The surface this nanobody covered on its target, an archaeal DUF2958 domain-containing protein, ran from a short helix through a loop with exposed backbone, taking in a neighbouring turn and a hydrophobic patch. Every structure and binding outcome here was computed, not measured.

Target sequence: MSRKFCDLSSKDLALLPALTFDHSCIGQEIIFMHLYNKKGMNWYLAEYGPISKRFFGFFENKTDGLTSGQCRYEEILAWAKKGPDWEPLIDESWRPVAAGEIPILVEYIKLMILQPDLT

Starting nanobody: QVQLQESGGGLVQPGGSLRLSCAASGSISSFYNMGWYRQPPGKQREWVATINSEDYTMYADSVKGRFAISRDNAKNTVYLQMNDLKPEDTAVYYCNASAEDSSSWGQGTQVTVSS

Computed backbone of the complex, before any changes:
């Protein structure tokens, strides 16, 4: 059985590096942790700020597709309130890998490079 | 802000060893995550190894058993011992360290494994 996101310790979270403000080479971001739920949501987490309690990463769901940016620890935690199928689970088989080597993220990263968010 | 400086890179033959050092301008006891990364020529950056403040370590599969990360708080330095080097290990090696909410990168040191 996969562990629940809510069961992560501060020691587990300390294996992610802290936040950076320069994501100009977003394909080089290492995804240290993958979460999923039974409703098809996926969290690809690269960085964690223990003071702000925010992750940086990529987020997938059926409604919005793929997005990236910061997400609060409590926002991920809150999905469990919708029911047991919504509970974020830890992918225990995950091995750290660059975002640019994850197929579903590759297409999103290409689109970001061609159409940057802000000037 | 803490500055990091890598050293110990160079040219080495296959099967050889190198020890990389990452010296910090301040105390490394405040860093809860320190890591080594590398960028091979023409490729994306790769994660190599991580050590946390409790000395737990993780390694990429490609280096497990050959590389060892360690830290010396008295010298404010993190090390990467690289043994049984292969041409595939050729890269610029970077260290990274995290304190509070931010991380810092070193400037990199070149490692070239060639006969």
């Amino acid at each position: 059985m996969s562990r629940k996101f809510c069961d992560l310790s501060s020691k587990d979270l300390a294996l992610l590096p802290a936040l950076t403000f320069d994501h100009s080479c977003i394909g080089q971001e290492i995804i240290f942790m993958h979460l999923y739920n039974k409703k098809g949501m996926n969290w690809y987490l690269a960085e964690y700020g223990p003071i702000s309690k925010r992750f940086f990463g990529f987020f997938e769901n059926k409604t919005d597709g793929l997005t990236s940016g910061q997400c609060r620890y409590e926002e991920i935690l809150a999905w469990a309130k919708k029911g047991p199928d919504w509970e974020p689970l830890i992918d225990e088989s995950w091995r750290p890998v660059a975002a640019g080597e994850i197929p579903i993220l590759v297409e999103y990263i290409k689109l970001m490079i061609l159409q940057p968010d802000l000037t | 802000q803490v500055q990091l400086q890598e050293s110990g890179g160079g040219l080495v033959q296959p099967g050889g060893s190198l020890r990389l050092s990452c010296a910090a301008s301040g105390s490394i006891s405040s860093f809860y995550n320190m890591g080594w990364y590398r960028q091979p020529p023409g490729k994306q950056r790769e994660w190599v190894a991580t050590i946390n403040s409790e000395d737990y370590t993780m390694y990429a599969d490609s280096v497990k058993g050959r590389f060892a990360i360690s830290r010396d708080n008295a010298k404010n330095t993190v090390y990467l011992q690289m043994n049984d080097l292969k041409p595939e290990d050729t890269a610029v090696y970077y260290c990274n360290a995290s304190a509070e909410d931010s991380s810092s990168w070193g400037q990199g040191t070149q490692v070239t494994v060639s006969s």

Residues are numbered sequentially along each chain, not by an antibody scheme. In the starting model, the binder's CDR1 lay against target Ala14 and Leu15, while CDR3 reached target Ala18, Leu19 and the Gly49 to Ser52 turn. From the framework, Trp47 covered target Ile30, Phe32 and Pro96, and Asp61 paired with target Arg95.

## Step 1: positions 33 and 100

Asn33Ser/Glu100Gly had essentially no effect on predicted binding. In CDR1, Asn33 had hydrogen-bonded to the backbone of target Ala14 and Leu15; the shorter serine reached only Ala14. CDR3 position 100 grazed the target either way, and binder Thr50 gained contact with target Leu15. The starting design remained the parent.

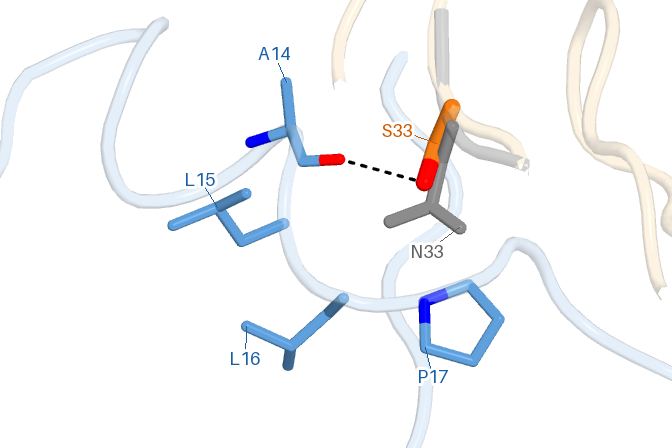
Asn33Ser, with the old side chain in gray and the new in orange, beside target Ala14 to Pro17 in blue. In every panel, a dashed line is a polar contact in that particular model; the description keeps to bonds found in a majority of the models.

## Step 2: positions 32, 98 and 103

For Tyr32Val/Ser98Ile/Ser103Trp, predicted binding was far lower. Binder Tyr32 had rested on target Ala14 and Pro50, while the CDR3 serines bonded to the backbone of target Ala18 and Leu19. The variant could not be placed reliably and was dropped; bulkier side chains may have blocked that close approach.

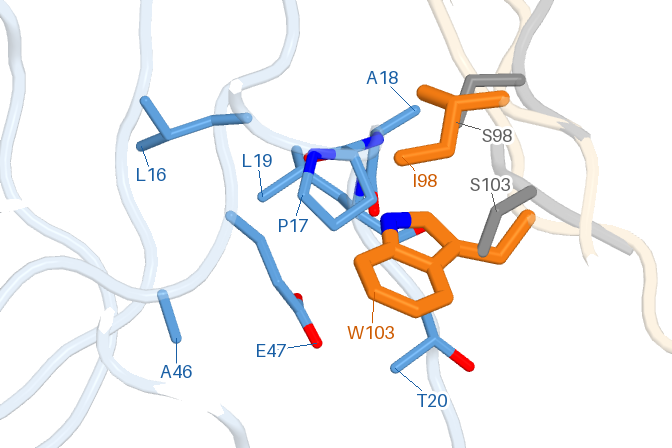
Ser103Trp and Ser98Ile, overlaid on the parent's pose near target Leu16 to Thr20.

## Step 3: positions 32, 98 and 101

The computed verdict on Tyr32Glu/Ser98Phe/Asp101Leu was a large loss. Binder Asp101 had hydrogen-bonded to target Ile51 and Ser52, in the kind of turn where backbone amides can cradle a carboxylate. Leucine cannot do that, but Tyr32 and Ser98 went too, and no trustworthy complex emerged to separate the effects. The parent stood.

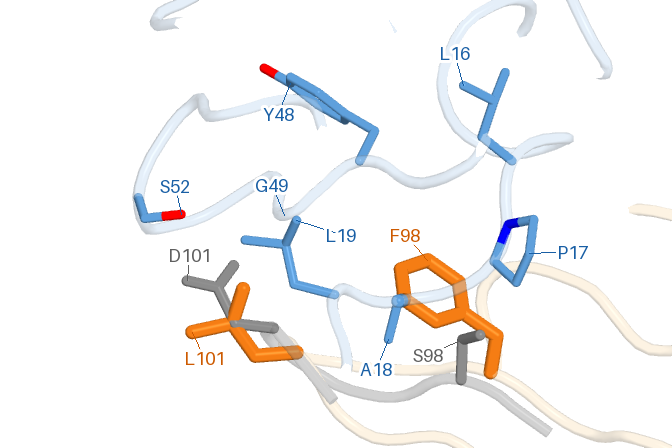
Asp101Leu and Ser98Phe with target Ala18, Leu19, Gly49 and Ser52.

## Step 4: positions 56, 100 and 101

Tyr56Thr/Glu100Trp/Asp101Trp greatly destabilized the modelled complex and was discarded. Binder Tyr56 and Glu100 had only brushed the target, making the loss of Asp101's hydrogen bonds the likelier cause. Adjacent tryptophans may also have crowded the turn, though the variant's placement was too uncertain to tell.

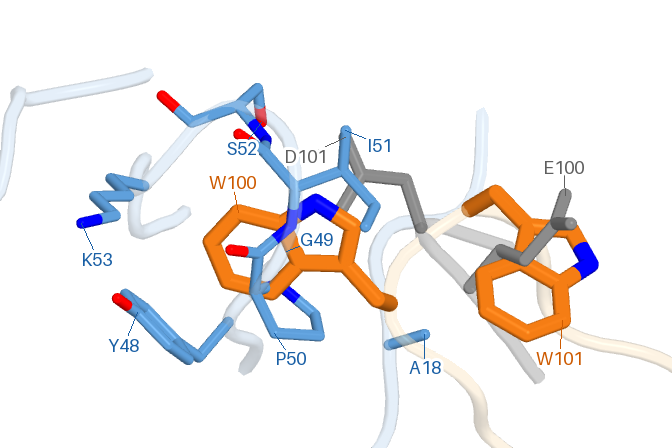
Asp101Trp and Glu100Trp, overlaid on the parent's pose beside target Gly49 to Ser52.

## Step 5: positions 52 and 103

Asn52Thr/Ser103Leu improved predicted binding and became the parent. In CDR2, Asn52 had hardly reached the target helix, whereas threonine, with its methyl group, settled against Ala14 and Leu15. Binder position 103 traded target Ala18 and a backbone bond to Leu19 for packing on Thr20. Added nonpolar contact plausibly outweighed the losses, which included binder Asp101's bond to target Leu19.

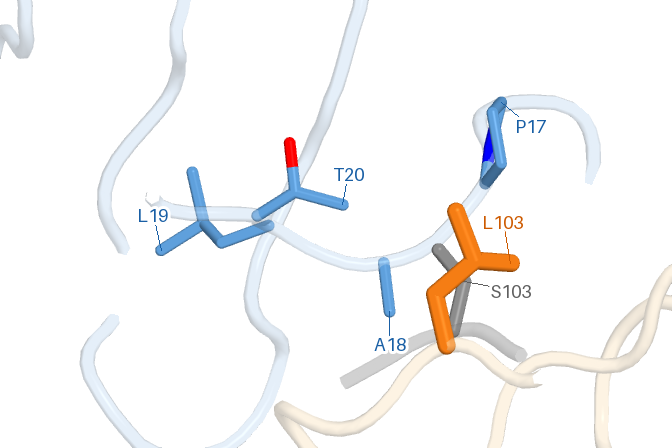
Ser103Leu beside target Pro17 to Thr20.

## Step 6: positions 100 and 101

For Glu100Tyr/Asp101Val, computed binding was lower, so the parent stayed. Tyrosine extended position 100's contact from target Ile51 to Pro50 as well, but valine lost the aspartate's hold on Gly49, Ile51 and Ser52. Extra packing apparently could not replace hydrogen bonds to the turn.

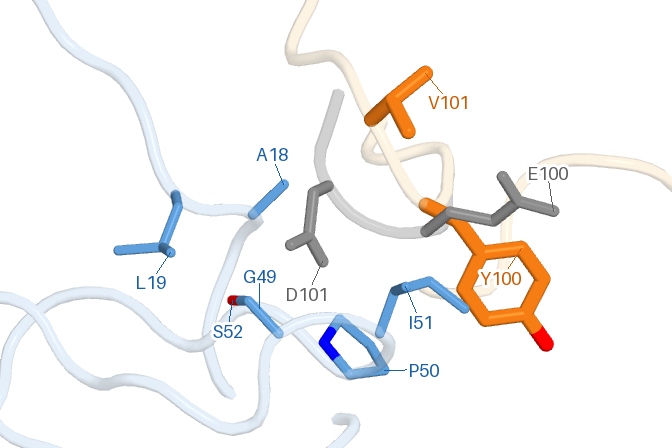
Asp101Val and Glu100Tyr with target Gly49 to Ser52.

## Step 7: positions 56, 100 and 102

Tyr56Ala/Glu100Pro/Ser102Asp came out as a large predicted loss, without a dependable pose, and was set aside. Binder Tyr56 had leaned on target Lys11 and Glu100 on target Ile51, while Ser102 was peripheral. Proline might have distorted CDR3, or the new aspartate repelled neighbouring Asp101.

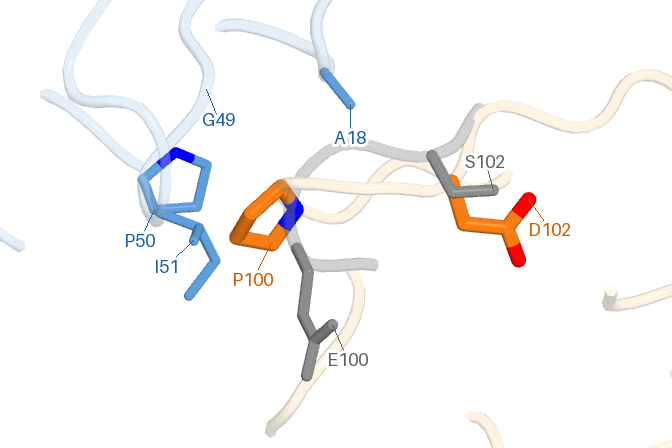
Glu100Pro and Ser102Asp, overlaid on the parent's pose near target Ala18, Pro50 and Ile51.

## Step 8: positions 52, 56 and 98

Thr52Phe/Tyr56Trp/Ser98Arg severely destabilized the predicted complex and was not kept. Each swap enlarged a residue already touching the target: Thr52 at Ala14 and Leu15, Tyr56 at Lys11, and Ser98 at Pro17 and Ala18. Crowding was a reasonable inference, although no reliable structure supported it.

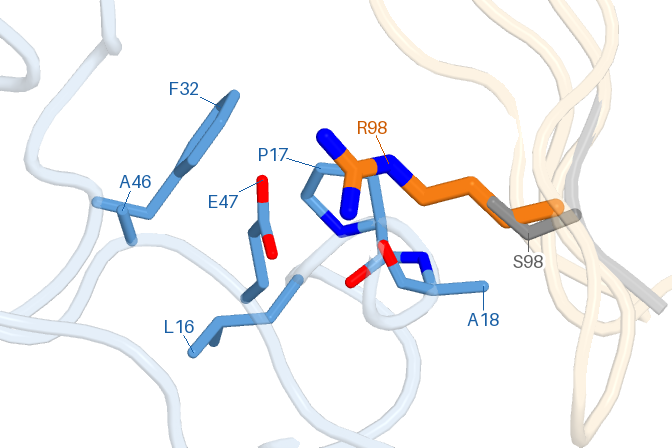
Ser98Arg, overlaid on the parent's pose near target Leu16, Pro17 and Ala18.

## Step 9: positions 54, 56 and 100

Glu54Asp/Tyr56Lys/Glu100Gly strengthened modelled binding and became the parent. Binder position 56 shifted from target Lys11 to Leu15, and Asp54 came just within reach of Lys11. Gly100 largely let go of target Ile51, while binder Asp101 regained both that packing and its backbone bond to target Leu19. Glycine may have let CDR3 relax, but it had also been in the neutral first step, so credit remained shared.

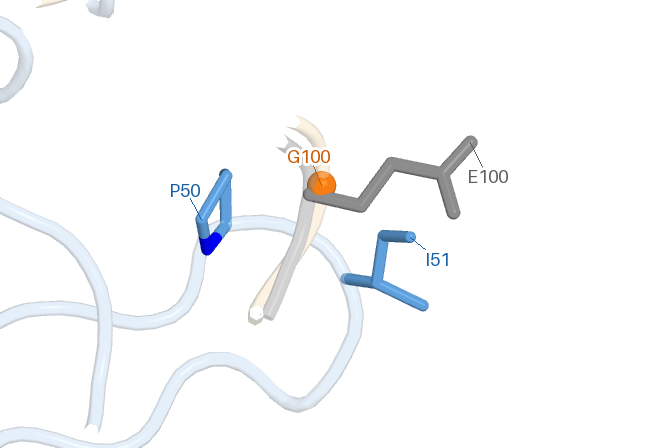
Glu100Gly beside target Pro50 and Ile51.

## Step 10: positions 32, 34 and 102

For Tyr32Arg/Met34Val/Ser102Val, predicted binding held steady, and the parent was retained. Arginine kept tyrosine's contacts with target Ala14 and Pro50 and added hydrogen bonds to the backbone of Leu16 and Tyr48. Binder position 34 stayed off the interface and 102 at its edge. The contacts did not explain why the new bonds brought no gain.

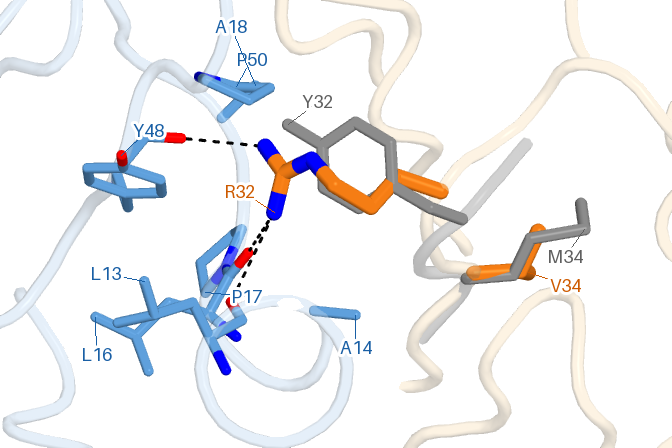
Tyr32Arg and Met34Val with target Ala14, Leu16, Tyr48 and Pro50.

## Step 11: positions 32 and 53

The computed verdict on Tyr32Arg/Ser53Asn was neutral, and neither swap was kept. Arg32 now bonded to the backbone of target Leu13 as well as Leu16 and Tyr48, while binder position 53 made no lasting contact. Perhaps those bonds only repaid the cost of stripping water from arginine.

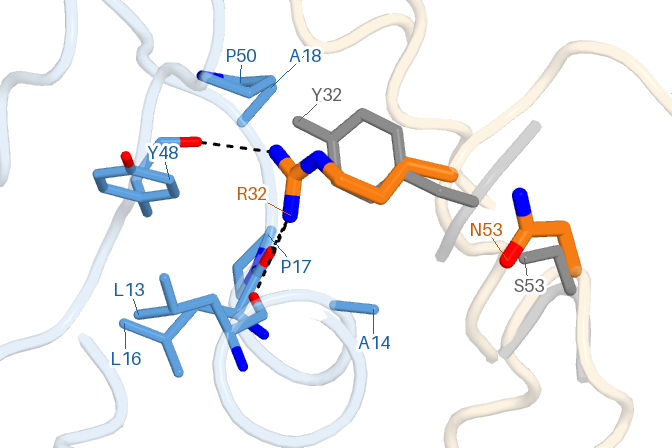
Tyr32Arg and Ser53Asn with target Leu13, Leu16 and Tyr48.

## Step 12: positions 32 and 103

Tyr32Arg/Leu103Lys destabilized the modelled complex and was dropped. Arg32 behaved as before. Lys103 kept leucine's contact with target Ala18, adding Thr20 and a salt bridge to Glu47. Since arginine had twice been tolerated, suspicion fell on lysine, whose charge may have been costly to bury despite its partner.

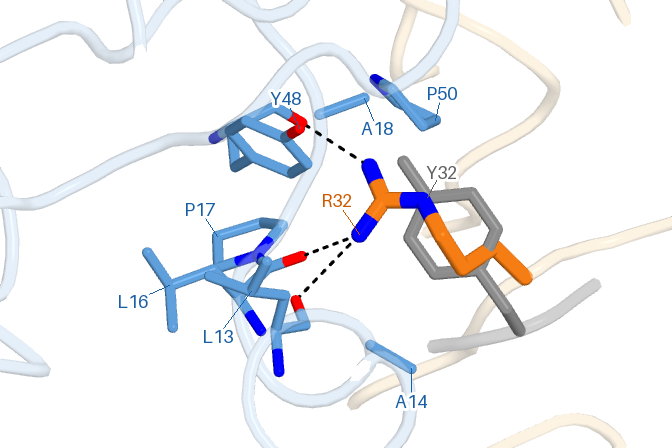
Tyr32Arg among target Leu13, Ala14, Leu16, Tyr48 and Pro50.

## Step 13: positions 31, 33 and 101

Phe31Leu/Asn33Ser/Asp101Glu improved computed binding and became the parent. Glu101 preserved the hydrogen bonds to target Ile51 and Ser52 but gave up the backbone bond to Leu19. Ser33 held only target Ala14, and position 31 remained out of contact. In CDR2, Thr50 met target Leu15, and Lys56 moved to target Lys11 and a salt bridge with Asp12. The longer acid may have let the binder reseat, though no variant isolated it.

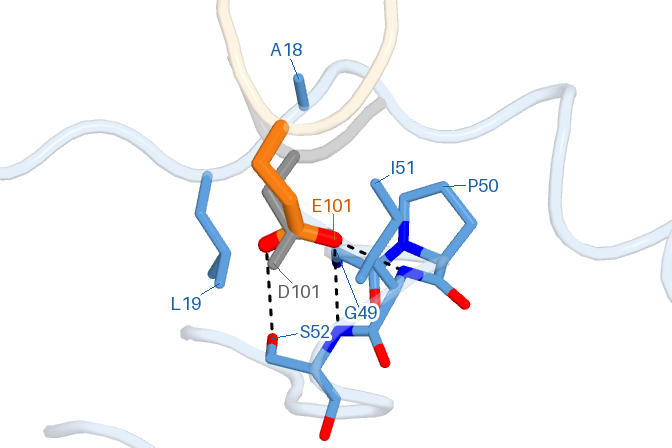
Asp101Glu with target Leu19 and Gly49 to Ser52.

## Step 14: positions 50 and 98

For Thr50Ser/Ser98Trp, expected binding was far lower, with no credible docking, and the parent stayed. Binder Thr50 had touched target Leu15, and Ser98 had bonded to the backbone of target Ala18. Losing a methyl group seemed the lesser change, especially as every enlargement of Ser98 had accompanied a collapse.

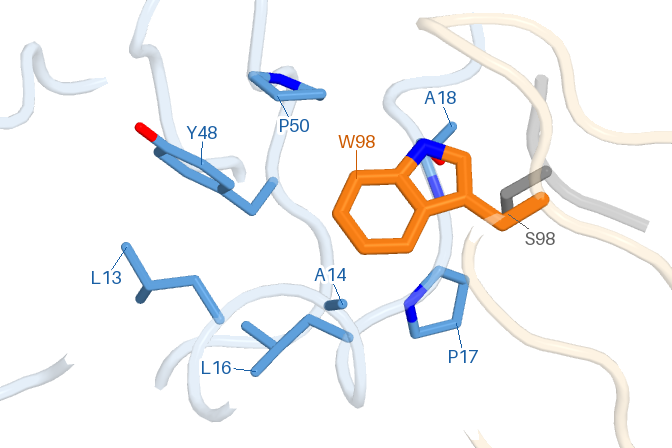
Ser98Trp with target Leu16, Pro17, Ala18 and Tyr48.

## Step 15: positions 32, 54 and 103

Tyr32Asn/Asp54Glu/Leu103Ile registered as a predicted loss and was not adopted. Asn32 scarcely reached target Ala14 and Pro50, and the beta-branched Ile103 slipped from target Thr20. Glu54 added a salt bridge to target Lys11, apparently too little to offset the lost packing.

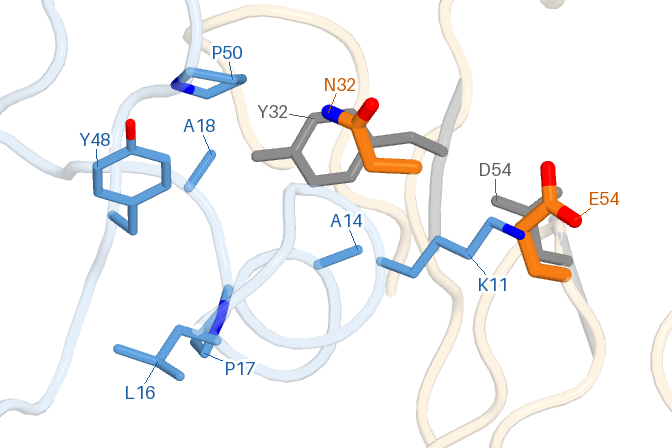
Tyr32Asn and Asp54Glu with target Lys11, Ala14 and Pro50.

## Step 16: positions 33, 54 and 103

Ser33Ile/Asp54Asn/Leu103Phe sharply destabilized the computed complex and was rejected. Isoleucine removed a hydroxyl beside target Ala14, asparagine a charge beside target Lys11, and phenylalanine put a rigid ring where leucine had met target Thr20. With the pose unresolved, the blame could not be divided.

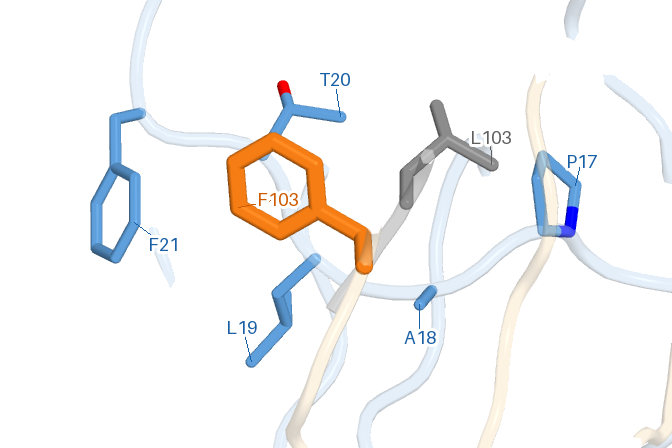
Leu103Phe beside target Pro17 to Phe21.

## The resulting design

The best design was the parent from step 13, predicted to bind far better than the start. It carried Phe31Leu/Asn33Ser/Asn52Thr/Glu54Asp/Tyr56Lys/Glu100Gly/Asp101Glu/Ser103Leu.

Final sequence: QVQLQESGGGLVQPGGSLRLSCAASGSISSLYSMGWYRQPPGKQREWVATITSDDKTMYADSVKGRFAISRDNAKNTVYLQMNDLKPEDTAVYYCNASAGESLSWGQGTQVTVSS

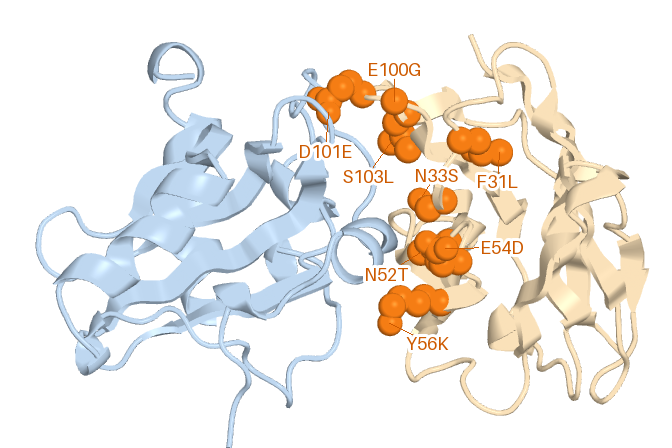
The final complex, with the target pale blue, the binder pale orange and the changed side chains as orange spheres.

## What this target wanted

Because swaps always came in groups, single-position preferences remained inferences. In CDR3, the predictions favored a carboxylate at 101 for the target's Ile51 and Ser52, a small serine at 98 against target Ala18, and leucine at 103 on target Thr20. Position 100 needed no side chain.

Along the target helix, they favored a large residue at binder position 32, tyrosine or arginine, a small polar one at 33, threonines at 50 and 52 over target Leu15, and Asp54 and Lys56 facing target Lys11 and Asp12. Binder Trp47 and Met58 on the hydrophobic patch, and Asp61 opposite target Arg95, also carried the interface but were never varied.

The predictions disfavored bulk at 98, hydrophobic residues at 101 and aromatic rings at 103, and gave no reason to trade well-fitted packing for an extra salt bridge.